Side chains at the interface between a nanobody and a Kushneria lipoprotein domain

The target is an ABC-type transport auxiliary lipoprotein component domain-containing protein from Kushneria, and the sequence shown may be one domain of it. The site is made largely of loops, one of them strongly acidic, with neighbouring strand and helix residues.

Target sequence: MMKQLLHASYRSAALVMVALLAGCAGQATEFHRYTLPLADQRPAEPGVSLPDSAPTVAVSSVRLADYLDGQGVVYQTSDIEVNEAQTNLWADNLSAQLTRSLQRTLGDQLSDHRVLGETLAGDRADTGVRVTLSRFQGRYDGLAVLAGQYQLRDAGGNLLTQQHFDLQRPLEDDGYPALVRTLSQGWESVGEQIAAEITRQERSNAGADASANRSPAPSTQSAPAGSPRGTDGS

Starting nanobody sequence: ELQLVESGGGLVQAGGSLTVSCAASGFTFSNFAMHWSRQAPGKERELVATIKTYGSTKYADTVKGRFTISRDNAKNTLYLQMNSLKPEDTAMYYCARRDRFDDDLYYWGQGTQVTVSG

Co-folded model of the target and the binder:
């Protein structure tokens, strides 16, 4: 009697345990890990083979708002609430990926410049680039949002300009892959804006230096990029 | 407040054509990919067609070349033009939008019945 009841209870408990384990095995969570496409496609230091006389741009590590500094892709669920995805993760440190992607974009846009990380550039940089991201996320209204600011600094560390950006782009498709692609494209656009501003600042400096020197021409500037349309200074 | 209202279903002969439509409200329609799905009696729900935010399309193999998904962002309306209909196309047709953040969650309406006789 007692041995048979214990075996029946044990077999019934074992069947329940097996059923529960089989159920769990059938519901395995899928994890997805994303890279920014430009961050890993090419060497991180574009233009390092250029001569030391080439203009040098030093890129500092991209600073992230604290809530962006995690493994999950971030999304905004209301005007005051953000969440981090649990199963859709950045494959590498997001700041590091953004920094490498930015270096790549600047290298592509500024092909005659050495674009280096701040450590490798050392004291040789003609322009320093510092970026702070406050938003890098999906939003409840279906947009991807990139917001933040960048600073350009001269060789002495003096501020040349500070610019804000706030990009909002519809996703082409559903889901986190489309969000990541749209964020990546938006980040490339920010890099293109930074490259254009670097060029603007270099032209402004060349005009100011020419005025200060009173010399008719520096030795190498026979075909200035300056059109009659000069930049409006403020 | 999100609403999807399907209409235009009905009875049609095999080989015939029908257009179903979906009126969307309560969200910025143009910012989302939109879907048609269907459920035949006793079968699982099946994704039929997708139109992305910039207009590119994707179809289930069973409907390629016969069905056309389109959207009118100014009217917040999704369409499915169904040509060369077969009895196998008989189903409840649902307009759907995926949740922005939960890949397994969809919003869809009450559906519109399409019945293909013959």
């Amino acid at each position: 009697m007692m041995k048979q009841l214990l075996h029946a209870s044990y077999r019934s408990a074992a069947l329940v345990m097996v059923a529960l384990l089989a159920g769990c095995a059938g519901q395995a969570t899928e994890f997805h890990r994303y890279t920014l496409p430009l961050a890993d496609q090419r060497p991180a230091e574009p233009g390092v083979s250029l001569p030391d006389s080439a203009p040098t741009v030093a890129v500092s590590s991209v600073r992230l708002a604290d809530y962006l500094d995690g493994q999950g892709v971030v999304y905004q669920t209301s005007d005051i609430e953000v969440n981090e995805a649990q199963t859709n993760l950045w494959a590498d440190n997001l700041s590091a990926q953004l920094t490498r992607s930015l270096q790549r974009t600047l290298g592509d846009q500024l092909s005659d410049h050495r674009v280096l990380g701040e450590t490798l550039a050392g004291d040789r940089a003609d322009t320093g680039v510092r970026v702070t991201l406050s938003r890098f996320q999906g939003r409840y209204d279906g947009l991807a949002v990139l917001a933040g600011q960048y600073q350009l600094r001269d060789a002495g560390g003096n501020l040349l300009t500070q610019q804000h950006f706030d990009l909002q782009r519809p996703l082409e498709d559903d889901g986190y892959p489309a969000l990541v692609r749209t964020l990546s494209q938006g980040w490339e656009s920010v890099g293109e804006q930074i490259a254009a501003e670097i060029t603007r600042q270099e032209r402004s400096n060349a005009g100011a230096d020419a005025s200060a020197n009173r010399s008719p021409a520096p030795s190498t500037q026979s075909a200035p990029a300056g059109s009659p349309r000069g930049t409006d200074g403020s | 407040e999100l609403q999807l209202v399907e209409s235009g279903g009905g009875l049609v002969q095999a080989g015939g054509s029908l257009t179903v439509s979906c009126a969307a409200s309560g969200f910025t329609f143009s910012n989302f990919a939109m879907h048609w799905s269907r459920q035949a009696p006793g079968k699982e729900r099946e994704l039929v067609a997708t139109i992305k935010t910039y207009g590119s399309t994707k179809y289930a193999d069973t409907v390629k070349g016969r069905f056309t998904i389109s959207r009118d962002n100014a009217k917040n309306t999704l369409y499915l033009q169904m040509n060369s209909l077969k009895p196998e196309d008989t189903a409840m047709y649902y307009c759907a939008r995926r949740d922005r953040f939960d890949d397994d969650l969809y919003y869809w309406g009450q559906g519109t019945q399409v019945t293909v006789s013959g």

Each chain is numbered sequentially, not by an antibody scheme. All structures and changes in binding here come from computation, not experiment.

The nanobody's three binding loops, CDR1 to CDR3, start out facing the target's Arg139 to Leu143 and Leu171 to Tyr176. Each variant is made from and compared with the baseline, the best design so far.

Problem. What follows when the nanobody takes N31K in CDR1 and D103S in CDR3?

Solution. Predicted affinity is much lower. The binder's Asn31 hydrogen-bonds to the backbone of target Asp141 and rests against Gly142 and Leu143, while its Asp103 only grazes target Gly175 and Tyr176. The variant cannot be placed reliably. A long lysine may fit poorly where asparagine makes its bond, but the two effects cannot be separated.

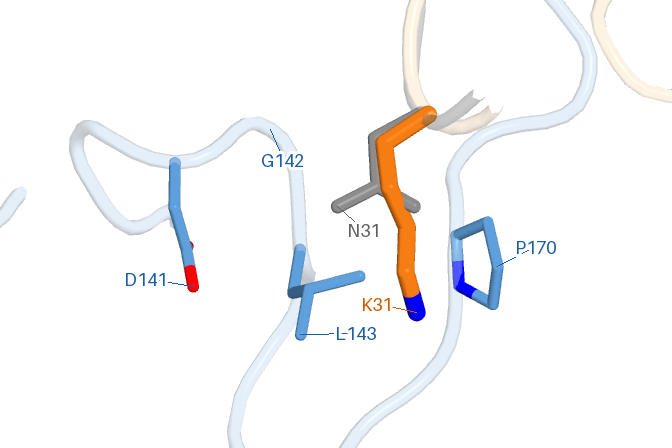
N31K, overlaid on the earlier pose near target Asp141, Gly142 and Leu143, with the old side chain gray, the new one orange and target residues blue. In every panel, a dashed line is a polar contact in that particular model; the description keeps to bonds found in a majority of the models.

Problem. How does F32R in CDR1 fare together with D103N?

Solution. The pair is predicted to destabilize the complex, and no dependable binding arrangement emerges. Binder Phe32 lies against target Asp141 and Gly142. Arginine might seem a good partner for the aspartate, but losing the flat ring may cost more, and D103N could also contribute.

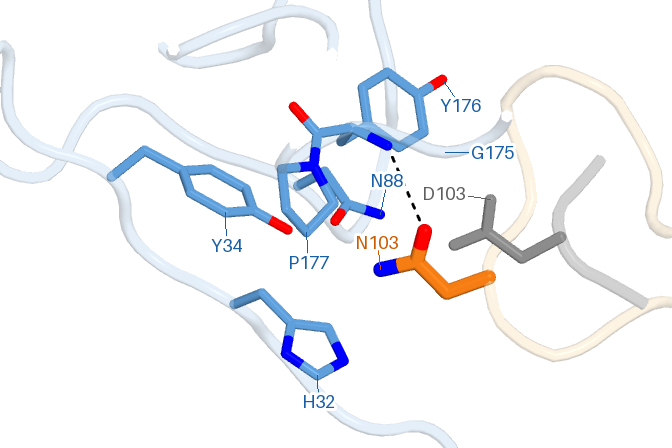
D103N, with target Gly175, Tyr176 and Pro177.

Problem. What does F32Y do alone?

Solution. It sharply lowers predicted affinity. Tyrosine adds just a hydroxyl to the ring that meets target Asp141 and Gly142, yet the binder's position becomes uncertain. Perhaps the hydroxyl lacks room or a hydrogen-bonding partner.

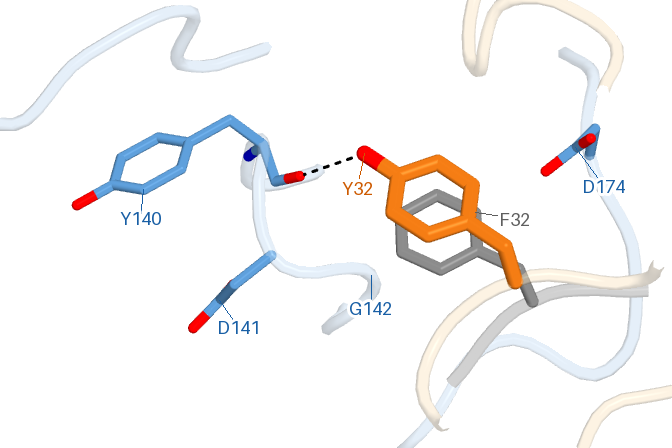
F32Y, with target Tyr140, Asp141, Gly142 and Asp174.

Problem. What is the effect of R98P in CDR3?

Solution. Strong destabilization is predicted, with no trustworthy pose. Binder Arg98 lies against target Asp174, where a positive charge suits the acidic loop. Proline removes that charge and constrains the backbone, and either could explain the loss.

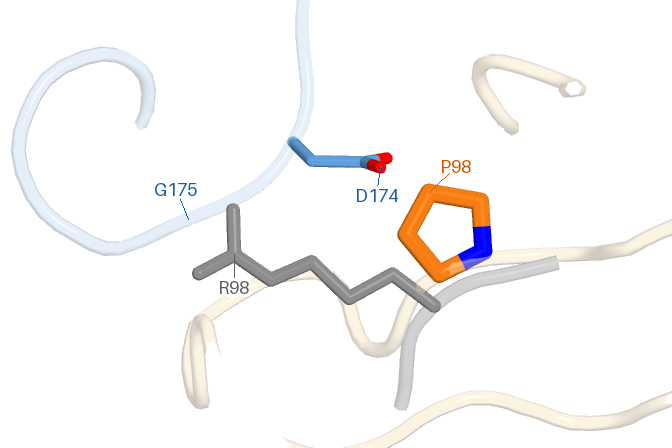
R98P, overlaid on the earlier pose beside target Asp174 and Gly175.

Problem. How does the complex respond to F101K in CDR3?

Solution. Predicted affinity falls steeply. Binder Phe101 contacts target Tyr75, Thr77 and Arg139, and its backbone hydrogen-bonds to Tyr176. The lysine variant has no reliable placement, plausibly because it gives up aromatic packing and brings a positive charge near the target's arginine.

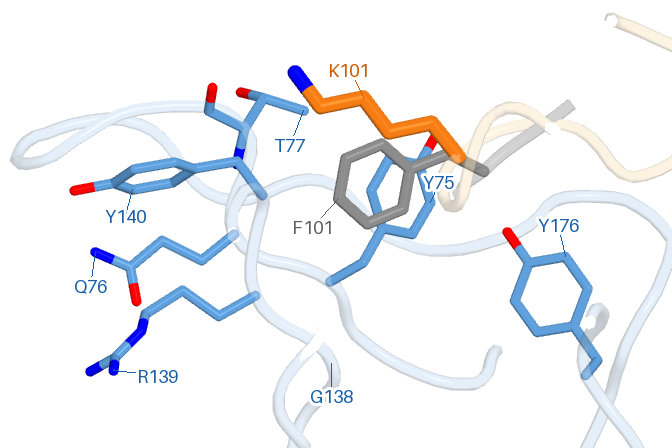
F101K, overlaid on the earlier pose among target Tyr75, Thr77, Arg139 and Tyr176.

Problem. What about F101Y?

Solution. Predicted affinity is essentially unchanged, so the starting design remains the baseline. In a shifted pose, binder Tyr101 contacts target Tyr75, Gly138 and Tyr176, keeps the backbone bond to Tyr176 and adds a hydrogen bond to the backbone of Arg139. Binder Arg100 also gains one to the backbone of target Asp173. Extra hydrogen bonds need not bring a net benefit, since polar groups give up water to form them.

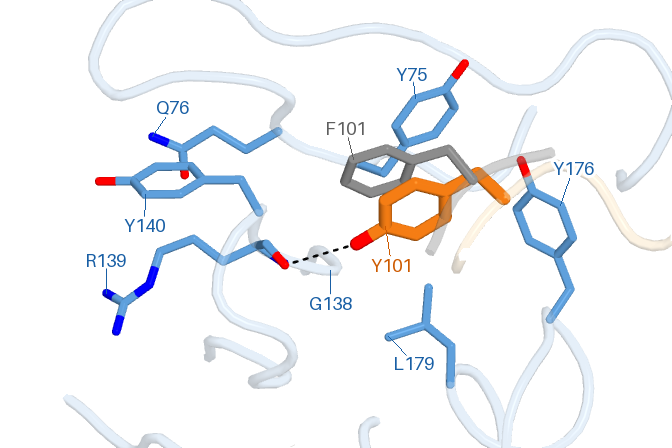
F101Y, with target Tyr75, Gly138, Arg139 and Tyr176.

Problem. What happens when Y54D in CDR2 accompanies R98K?

Solution. Together they are predicted to destabilize the complex greatly, leaving its geometry unresolved. Binder Tyr54 rests on target Glu172, so an aspartate there may be repelled. Lysine keeps the charge near target Asp174 but lacks arginine's broad, flat end. Either substitution could be responsible.

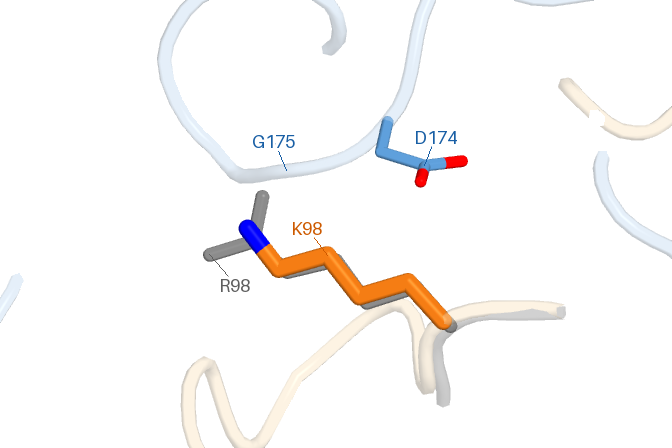
R98K, overlaid on the earlier pose near target Asp174 and Gly175.

Problem. How does a variant with F32H and F101V compare?

Solution. Its predicted affinity is far lower, and its contacts cannot be assigned with confidence. Histidine offers a smaller, more polar ring to target Asp141 and Gly142, while valine may be too short to reach target Tyr75. Neither explanation is tested alone.

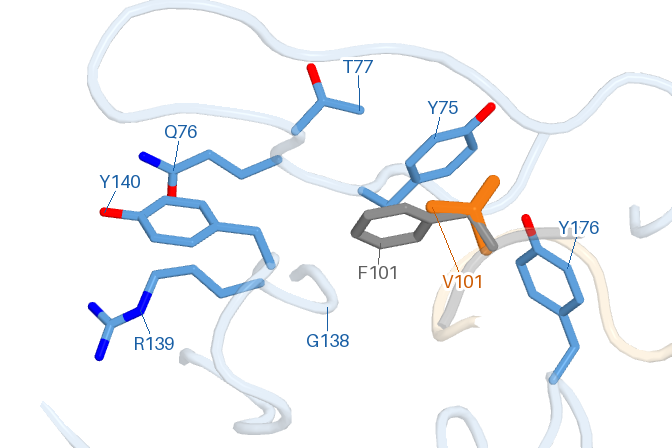
F101V, overlaid on the earlier pose near target Tyr75, Arg139 and Tyr176.

Problem. What does F101W do?

Solution. It is predicted to destabilize the complex severely, and no convincing pose results. Since phenylalanine and tyrosine are both accommodated beside target Tyr75 and Arg139, tryptophan's double ring is probably too bulky or awkwardly shaped.

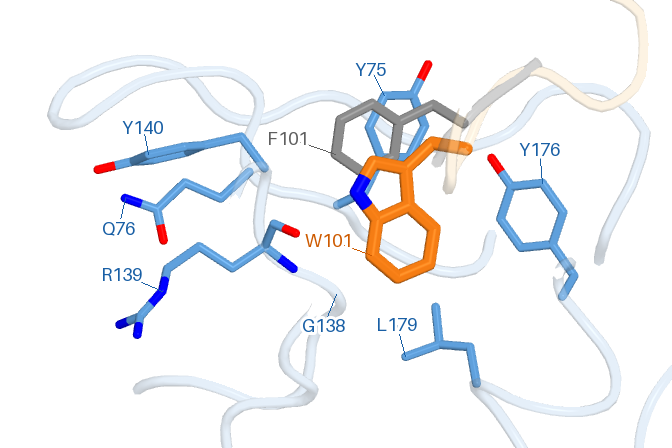
F101W, overlaid on the earlier pose among target Tyr75, Arg139, Tyr176 and Leu179.

Problem. What is the result of A33V in CDR1?

Solution. Predicted affinity is much higher, and this variant becomes the baseline. Binder Ala33 contacts only target Asp173, whereas valine reaches Asp174 as well. Its extra methyl groups probably fill a gap against the loop. Even acidic residues offer carbon atoms and backbone for close packing.

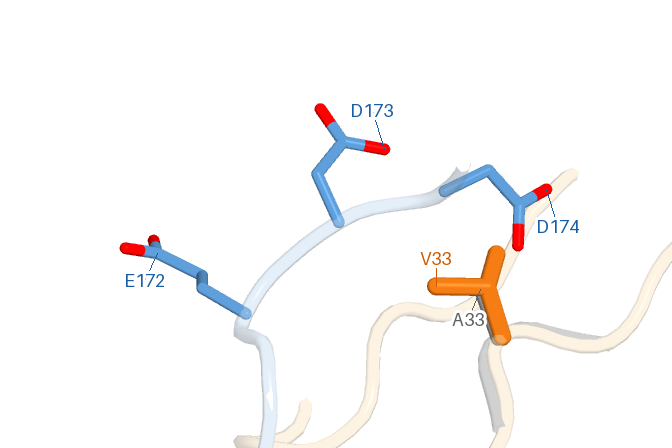
A33V, with the old binder overlaid on the new pose beside target Glu172, Asp173 and Asp174.

Problem. From this baseline, what do V33N and the CDR3 substitution Y106L do?

Solution. They greatly lower predicted affinity, and the pose becomes uncertain. Binder Tyr106 has no consistent target contact, so suspicion falls on replacing valine with a polar amide against target Asp173 and Asp174. An effect of Y106L on the shape of CDR3 remains possible.

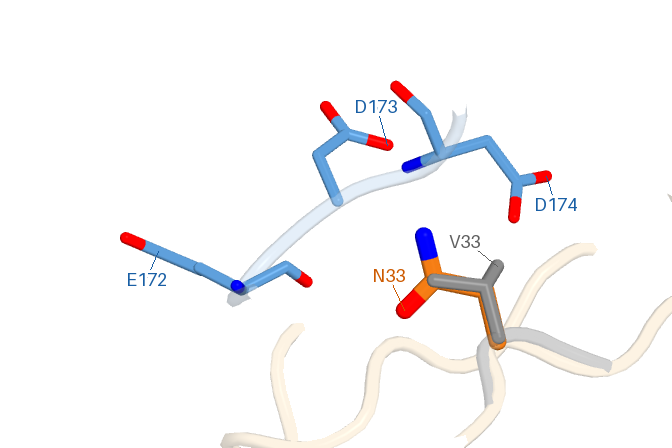
V33N, overlaid on the earlier pose beside target Glu172, Asp173 and Asp174.

Problem. How do R100Q and D104H, both in CDR3, affect the complex?

Solution. They are predicted to stabilize it, and both join A33V in the baseline. Like the arginine, binder Gln100 touches target Gly142 and hydrogen-bonds to its backbone, but it loses the contact with Leu171. The pose shifts, and binder Phe101 parts from target Arg139. Binder position 104 has no steady contact before or after. These contacts do not explain the gain, and neither substitution can be credited alone.

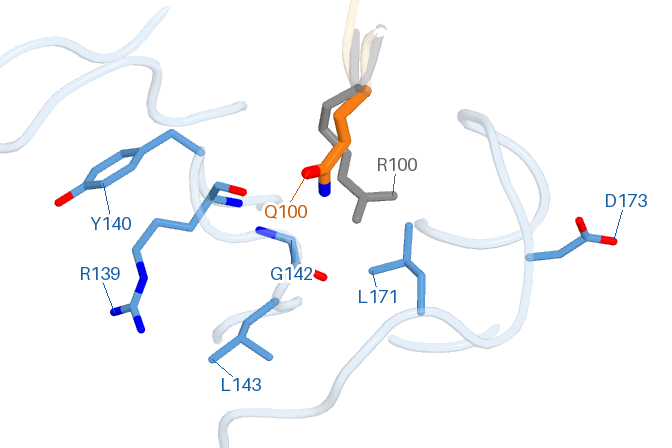
R100Q, with target Arg139, Gly142, Leu171 and Asp173.

Problem. What comes of pairing T28Y with F32N in CDR1?

Solution. Predicted affinity drops a long way. Binder Tyr28 settles against target Asp141, which threonine only brushes, and binder Tyr54 reaches target Pro170 as the pose moves. However, Asn32 loses the phenylalanine's hold on target Asp141 and Gly142. That loss probably dominates, in keeping with the other variants at position 32.

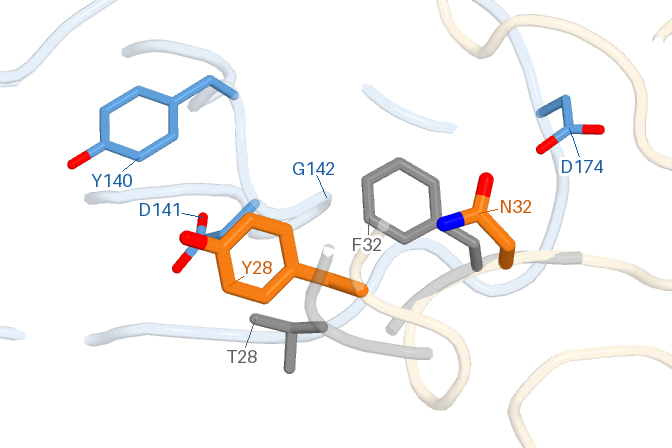
F32N and T28Y, with target Tyr140, Asp141 and Gly142.

Problem. What does H35W in CDR1 change?

Solution. Predicted affinity stays about level, and the baseline keeps histidine. Binder His35 hydrogen-bonds to target Asp174, whereas tryptophan hardly reaches it. Meanwhile binder Arg98 gains a salt bridge to the same aspartate, which may compensate.

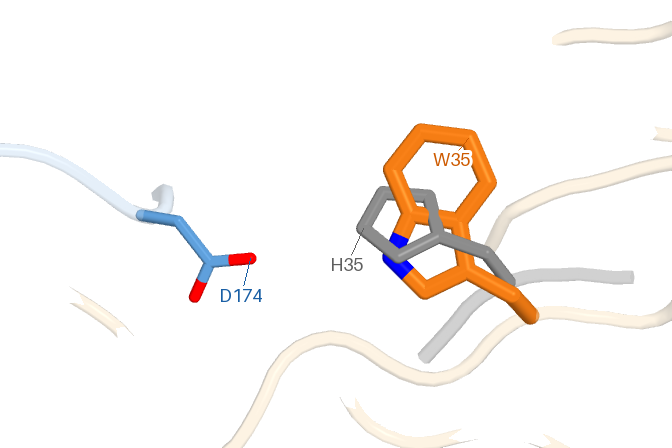
H35W, with target Asp174.

Problem. How does F101M fare?

Solution. It is predicted to stabilize the complex and is carried forward. In the baseline, binder Phe101 contacts target Tyr75 and bonds through its backbone to Tyr176. With a shift in pose, methionine loses that bond but nestles among target Tyr75, Gly175, Tyr176 and Leu179. A flexible, nonpolar chain may follow this hydrophobic surface better than a rigid ring, without the charge that lysine brings.

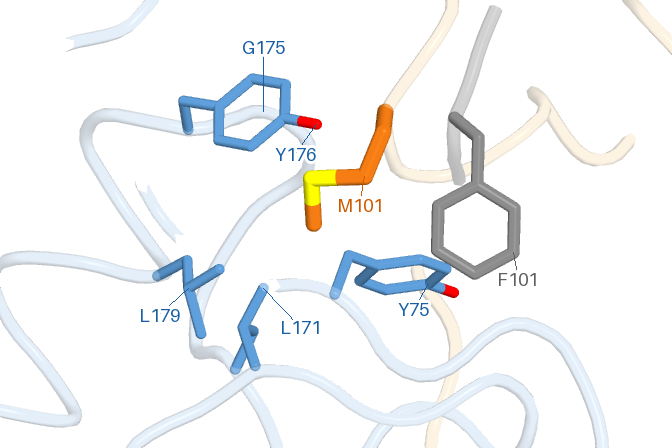
F101M, with the old binder overlaid on the new pose among target Tyr75, Gly175, Tyr176 and Leu179.

Problem. What does V33A do in this setting?

Solution. Predicted affinity is much lower, so valine stays. Alanine only skims target Asp173 and Asp174, and the pose shifts. A new contact between binder Thr53 and target Glu172 apparently cannot make up the difference. The reversal supports the idea that valine fills useful space.

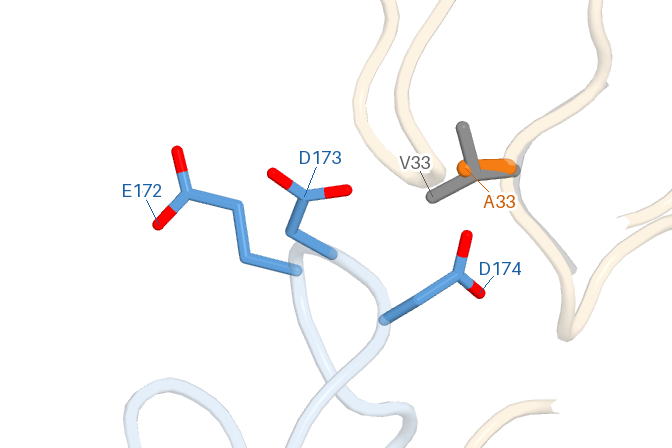
V33A, with target Glu172, Asp173 and Asp174.

The best design of the series carries A33V, R100Q, F101M and D104H. Its predicted affinity is far higher than that of the start, and its interface is modelled with confidence.

Final nanobody sequence: ELQLVESGGGLVQAGGSLTVSCAASGFTFSNFVMHWSRQAPGKERELVATIKTYGSTKYADTVKGRFTISRDNAKNTLYLQMNSLKPEDTAMYYCARRDQMDDHLYYWGQGTQVTVSG

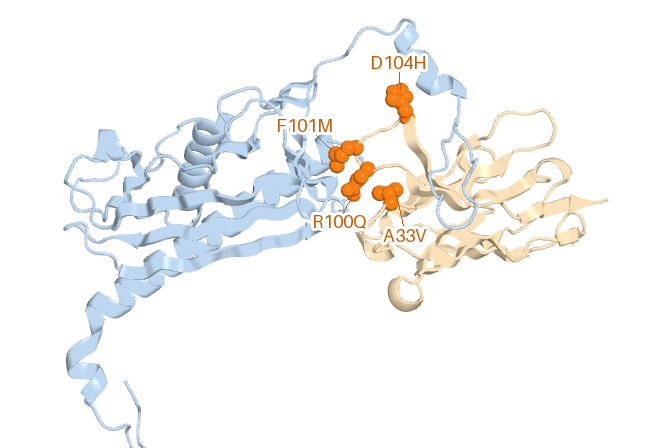
The whole final complex, with the target pale blue, the binder pale orange and the side chains that differ from the start as orange spheres.

Along the target's acidic loop, the predictions favor close packing with positive charge nearby. Binder Val33 fits against Asp173 and Asp174, Lys52 forms a salt bridge with Asp173, and Arg98 lies against Asp174. Binder Thr53 and Tyr54 hydrogen-bond to the target backbone from Pro170 to Glu172. Around target Asp141 and Gly142, the favored binder residues are a hydrogen-bonding Asn31 and an aromatic Phe32, with Gln100 supported only in combination with His104. At binder position 101, flexible, nonpolar methionine is preferred for the patch around target Tyr75, Tyr176 and Leu179. Binder Leu105, Tyr107 and framework Gln110 also meet the target's N-terminal segment, though no variant tests them.

The predictions argue against shrinking Val33, adding even a hydroxyl to Phe32, putting proline at position 98, or placing lysine or tryptophan at 101. Less certainly, because the evidence comes from paired substitutions, they also disfavor lysine at 31 or 98, asparagine at 33 and an acidic residue at 54.